Engineer: A phenylalanine next to the target's N terminus sits among side chains from all three helices of a 66-residue minibinder. The target is a DNA-directed RNA polymerase subunit from Pentapetalae, possibly just one domain.

Target sequence: MFFLSLIEHKLHLPPAGLSLPLHEGMKKFLDGIFLDKVILNLGLCVSIYDIRNIYGGFIRAGEGAPTYTVKFRMVVFRPFT

Starting binder: NERRRVLERFEAFLAHPDEEEVREVVEQGAREFRHEGSLFVFPGSPAELLRKARRLARKLRREVDQ

The predicted pose of the binder on its target:
């Protein structure tokens, strides 16, 4: 069963991702974190569908990359019981 | 071995996909985008979603069988 799930996630976006438009860099980073992963209580992430909001973009003391909070949707496969 | 069990069920679905279910999730995403808005959309057809899903299943099978 496929369905859309809205996720809010906090992440550090590495400098390499900053050379792209923010949406493209964020999509690639989210792919690396979530694509092909079985997510607890959701299922298998098959695709990132969209990015709704990006908040933050601040570098905290002692960090080498900005911190973002991102709201996005993923297509999830939930196996039948 | 949760990953293996999920993969087996995913492969079974992809062998005989419910194409109406796949179309509905893509259409729901498009309807919600028009209503809610998004900064960026990675839209695909139901066929493209199935192609991505099959590619993912092959990748996962290689990793699980390693």
């Amino acid at each position: 069963m496929f369905f859309l799930s809205l996720i809010e996630h906090k992440l550090h976006l590495p400098p390499a991702g900053l050379s792209l438009p923010l949406h493209e860099g964020m999509k690639k980073f989210l792919d690396g974190i979530f694509l092909d992963k079985v997510i607890l209580n959701l299922g298998l992430c098959v695709s990132i569908y969209d990015i709704r909001n990006i908040y933050g973009g601040f570098i905290r003391a002692g960090e080498g990359a900005p911190t973002y909070t991102v709201k996005f949707r993923m297509v999830v496969f939930r196996p039948f019981t | 071995n949760e990953r293996r069990r999920v993969l087996e069920r995913f492969e079974a679905f992809l062998a005989h996909p419910d194409e109406e279910e796949v179309r509905e999730v893509v259409e729901q995403g498009a309807r919600e985008f028009r209503h809610e808005g998004s900064l960026f959309v990675f839209p695909g057809s139901p066929a493209e979603l199935l192609r991505k899903a099959r590619r993912l299943a092959r990748k996962l099978r290689r990793e699980v069988d390693q």

Analyst: The structures, and every verdict on whether a mutation helps, harms or preserves binding, are computed rather than measured. Each binder mutant is compared with the parent, the best design so far.

Engineer: Would F10L, in helix 1, be expected to raise or lower binding?

Analyst: Neither, most likely, so the parent stays. F10 touches target F2, L44, V46 and F77, while leucine reaches only F77. The ring's extra contacts apparently bring little net benefit.

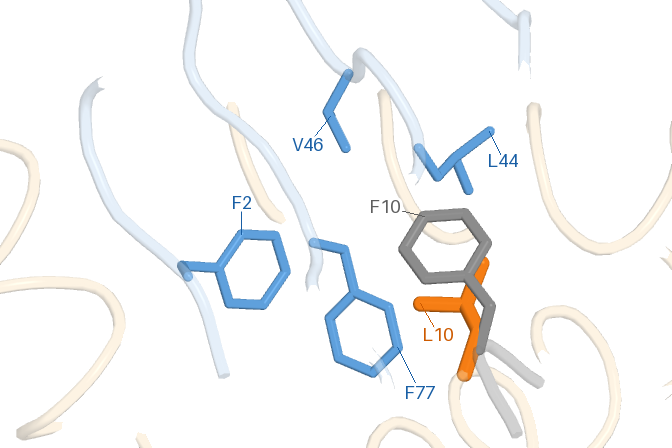
F10L beside target F2, L44, V46 and F77, with the old side chain gray, the new one orange and target residues blue. Dashes in these pictures mark polar contacts in a single prediction; the description keeps to bonds found in a majority of the models.

Engineer: The helix 3 mutant L56A and the parent bind about equally. True or false?

Analyst: False; it is predicted to bind better and becomes the parent. Alanine gives up target L44 and V46 but keeps D36. Binder R3 and L60 gain target V38, and binder E63 no longer sits near the like-charged D36. The smaller residue may let the helices settle more comfortably.

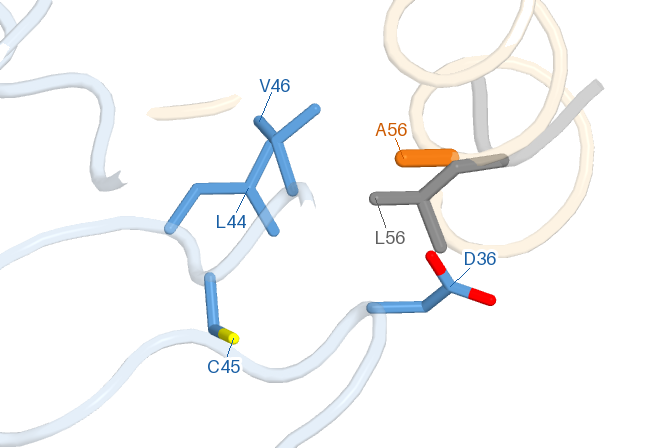
L56A beside target D36, L44 and V46.

Engineer: Does L49M, also in helix 3, enhance affinity?

Analyst: No, predicted affinity falls, and leucine stays. Both residues touch target V75, and binder V25 gains that contact too, so the contacts don't explain the loss. Flexible methionine may cost more to hold in place.

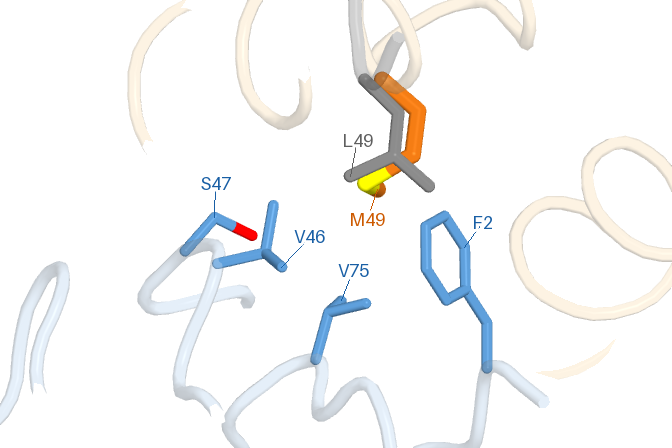
L49M near target F2, V46 and V75.

Engineer: Would V6Q, in helix 1, compromise the binder's hold?

Analyst: Yes, severely in the predictions, so it is dropped. Valine rests against target V38 and P79, which glutamine only grazes, and binder R3, F10 and L60 each lose nonpolar contact. A longer, polar side chain probably suits this greasy patch poorly.

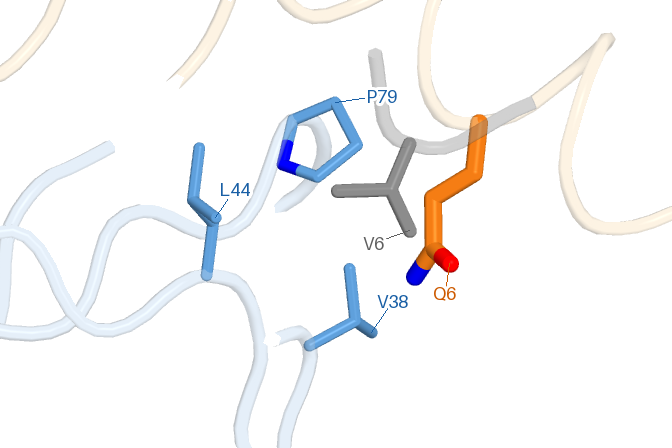
V6Q beside target V38, L44 and P79.

Engineer: With L56A now in place, does F10L weaken binding?

Analyst: No, it strengthens predicted binding and joins the parent. Leucine keeps target F77 and sheds F2 and L44. No new contact accounts for the gain, but the earlier neutral result suggests that its value depends on binder position 56.

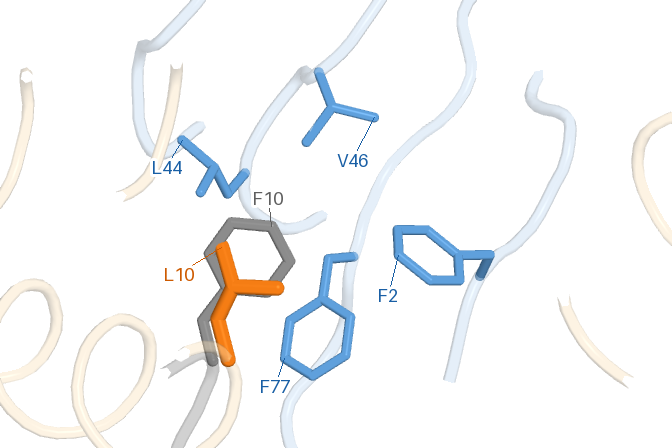
F10L near target F2, L44, V46 and F77.

Engineer: Should A30R, in helix 2, raise or lower binding?

Analyst: Neither, by the predictions, and alanine stays. Both residues hydrogen-bond to target Y49 through their backbone, which needs no particular side chain.

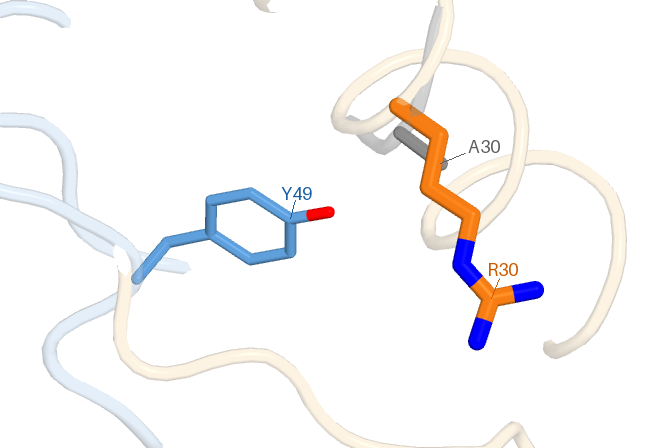
A30R beside target Y49.

Engineer: E21F, in helix 2, leaves binding about the same. True or false?

Analyst: False; computed binding is far worse, and it is discarded. Glutamate touches target M1 and hydrogen-bonds to the backbone of F2. Phenylalanine touches both but cannot make that bond, and binder V25 loses target F3 and L4. A rigid ring without a polar anchor may fit badly here, though the cause is uncertain.

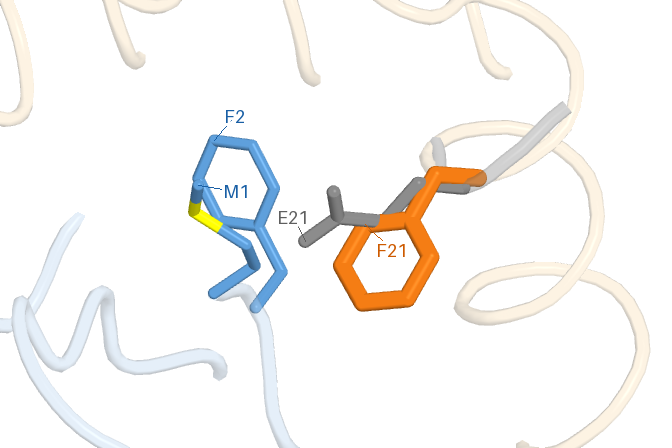
E21F beside target M1 and F2.

Engineer: Does G29A, further along that helix, improve affinity?

Analyst: No, modelled affinity is comparable, so glycine remains. Alanine keeps the backbone hydrogen bond to target R73 and adds contact with L4 and Y49. However, binder V25 loses L4 and binder A30 loses its bond to Y49, perhaps cancelling the gain.

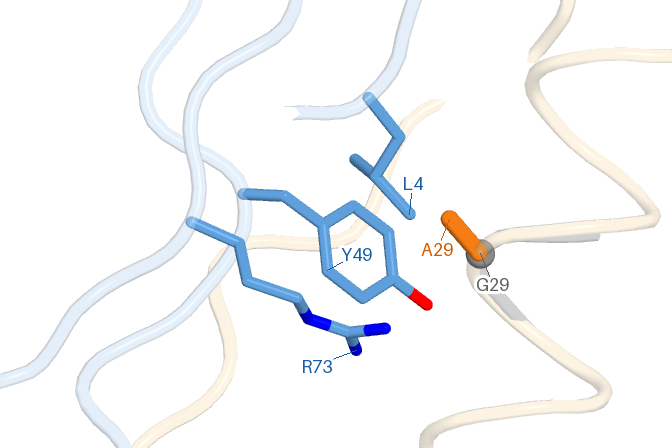
G29A among target L4, Y49 and R73.

Engineer: Would K59N, in helix 3, loosen the hold?

Analyst: Unlikely; the predicted hold is similar, and lysine stays. Both lie against target D36, and asparagine adds a hydrogen bond to it. That bond may merely replace one with water.

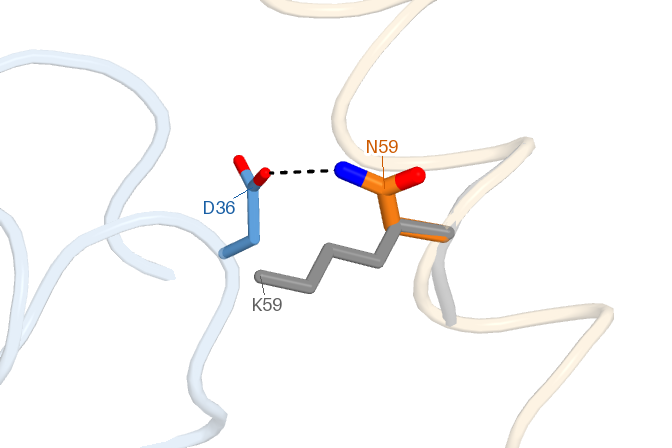
K59N beside target D36.

Engineer: Does the loop mutation S38K weaken binding?

Analyst: No, computed binding looks unaffected, and the parent stands. Serine hydrogen-bonds to target D50 and R52, whereas lysine only brushes I51. Those bonds seem dispensable.

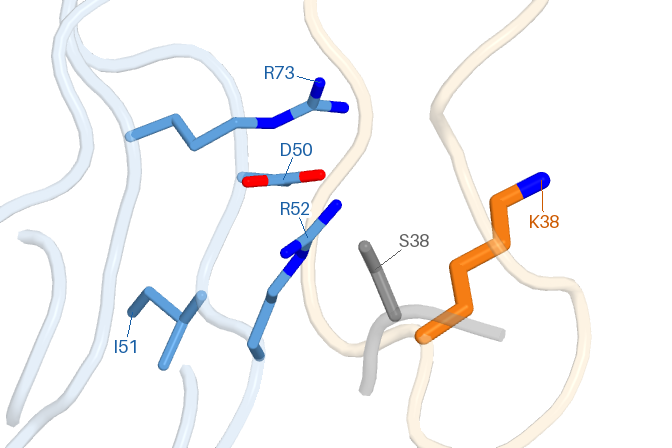
S38K near target D50, I51 and R52.

Engineer: Would E32D, in helix 2, move binding up or down?

Analyst: Neither is expected, so glutamate stays. The shorter acid still forms the salt bridge with target R73, whose flexible side chain can probably accommodate either length.

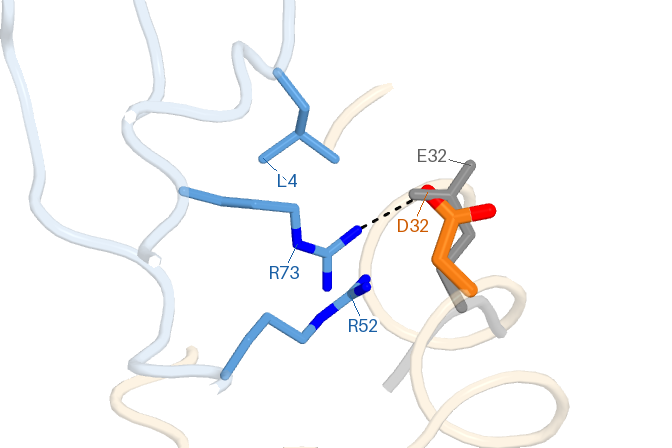
E32D near target L4, R52 and R73.

Engineer: E36Y, late in helix 2, roughly matches the parent. True or false?

Analyst: True in the predictions, and it isn't carried forward. Either side chain lies against target R52, suggesting that this contact doesn't require a negative charge.

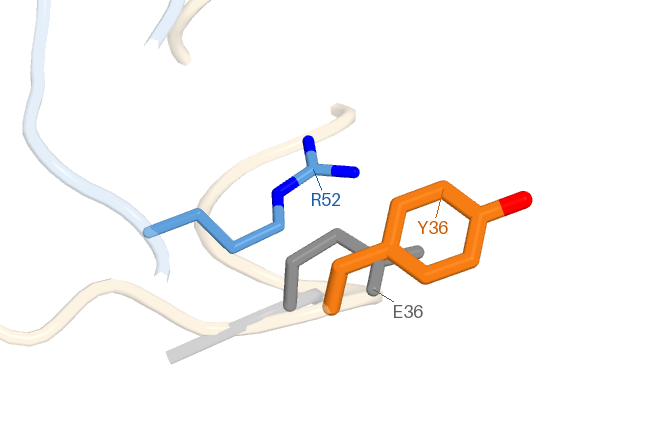
E36Y beside target R52.

Engineer: Does E21N/F33A/G44L, spanning helix 2 and a loop, enhance affinity?

Analyst: Yes, predicted affinity rises, making this the parent. N21 keeps target M1 and the hydrogen bond to the F2 backbone, and now also nestles against F2. Binder position 33 only skims the target before and after. In the loop, binder L44 meets target Y49, where glycine had no steady contact. Binder V25 trades target F3 for V75. The added packing plausibly helps, but no single mutation can be credited.

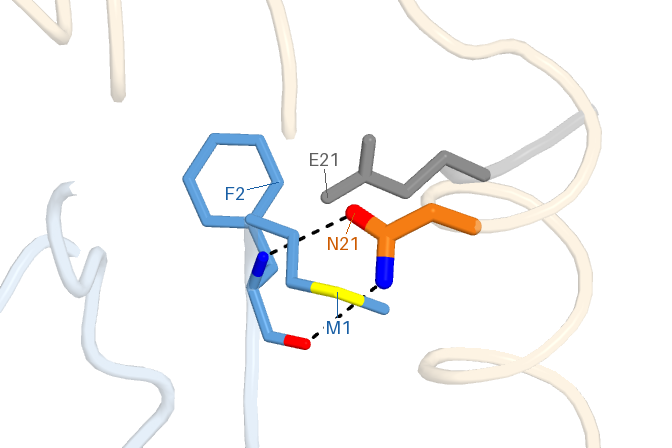
E21N beside target M1 and F2.

Engineer: Would N21Y/V22M/R55F, in helices 2 and 3, compromise the hold?

Analyst: Unlikely; the modelled hold is about the same, and the parent stays. Y21 retains the bond to the target F2 backbone, and M22 touches F2 as valine does. F55 rests on target D36, giving up arginine's salt bridge to it and hydrogen bond to the V46 backbone. Elsewhere, new contacts with target P79, Y49 and L44 may offset losses at L4 and V75.

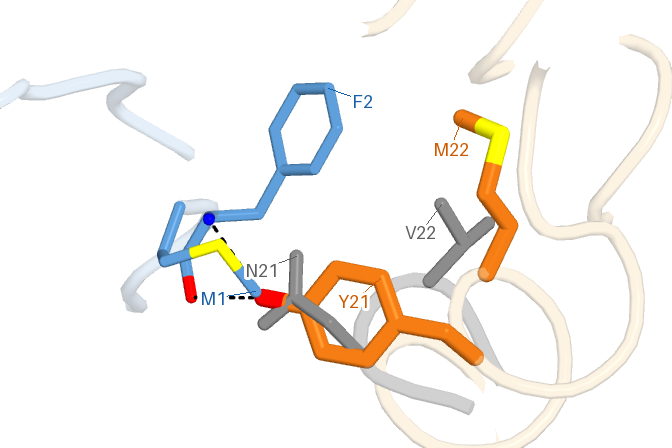
N21Y and V22M beside target M1 and F2.

Engineer: Does F13L/L49I/A53I, in helices 1 and 3, weaken binding?

Analyst: Yes, predicted binding drops sharply, so it is set aside. L13 still touches target F2 and F77. I49 loses target V75 and scarcely reaches F2, while I53 keeps F2 and adds V46. All three positions border target F2, so reshaping them together may spoil the fit around its ring, though their effects can't be separated.

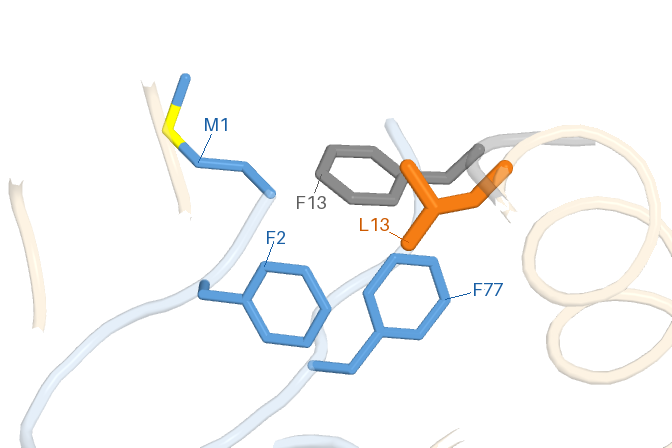
F13L near target M1, F2 and F77.

Engineer: Would R55N alone raise or lower binding?

Analyst: Neither is predicted, and arginine stays. Asparagine hardly reaches target D36, losing both the salt bridge and the bond to the V46 backbone. These polar links apparently add little overall.

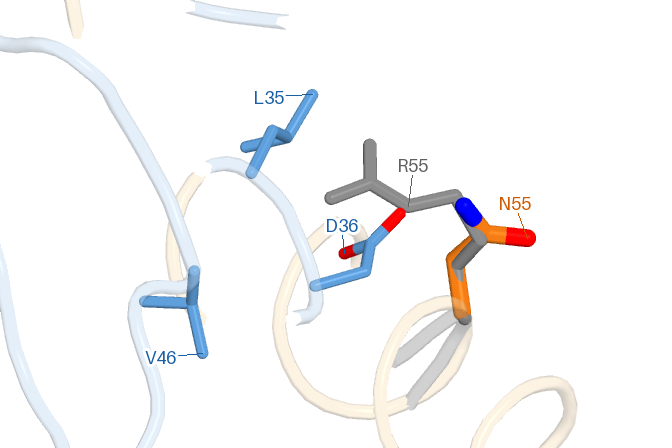
R55N near target L35, D36 and V46.

Engineer: N21M binds about as well as the parent. True or false?

Analyst: True, as computed, so asparagine stays. Methionine keeps contact with target M1 and F2 without the backbone hydrogen bond, while helix 2 loses target L4 and V75. Losing that bond therefore seems insufficient to explain E21F; a flexible chain may adapt where phenylalanine cannot.

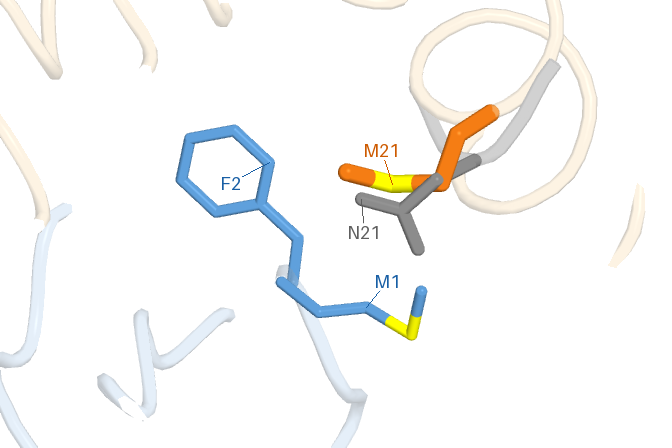
N21M beside target M1 and F2.

Engineer: Which design ranks highest overall?

Analyst: F10L/E21N/F33A/G44L/L56A, which is predicted to bind far better than the start, with a confidently modelled interface.

Its sequence: NERRRVLERLEAFLAHPDEENVREVVEQGAREARHEGSLFVFPLSPAELLRKARRAARKLRREVDQ

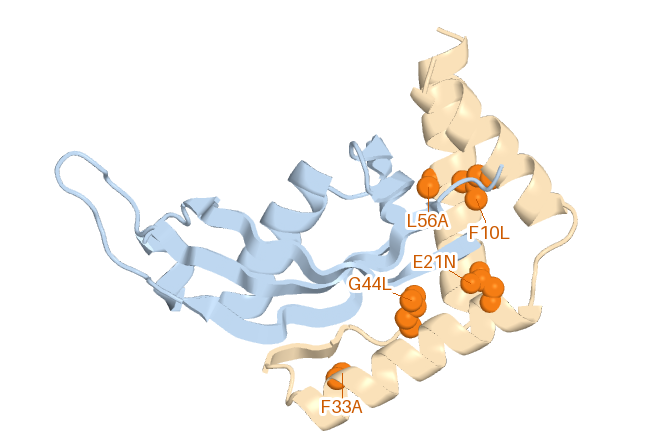
The final complex, with the target pale blue, the binder pale orange and side chains that differ from the start as orange spheres.

Engineer: What does this target want from a binder?

Analyst: The predictions favor well-fitted nonpolar side chains: binder F13, V22, V25, L49 and A53 around target F2, and binder V6 against target V38 and P79. Larger isn't always better, since alanine is preferred at binder position 56 and, alongside it, leucine at 10. Binder L39, F40 and F42 pair backbones with target I51 and Y49, though no mutant tests them. Binder N21 at the target's N terminus and binder L44 on target Y49 are favored as a set with A33.

The polar contacts at binder positions 32, 36, 38, 55 and 59 tolerate the substitutions tried. The predictions argue against glutamine at 6, phenylalanine at 21, methionine at 49, and the combined F13L/L49I/A53I change around target F2.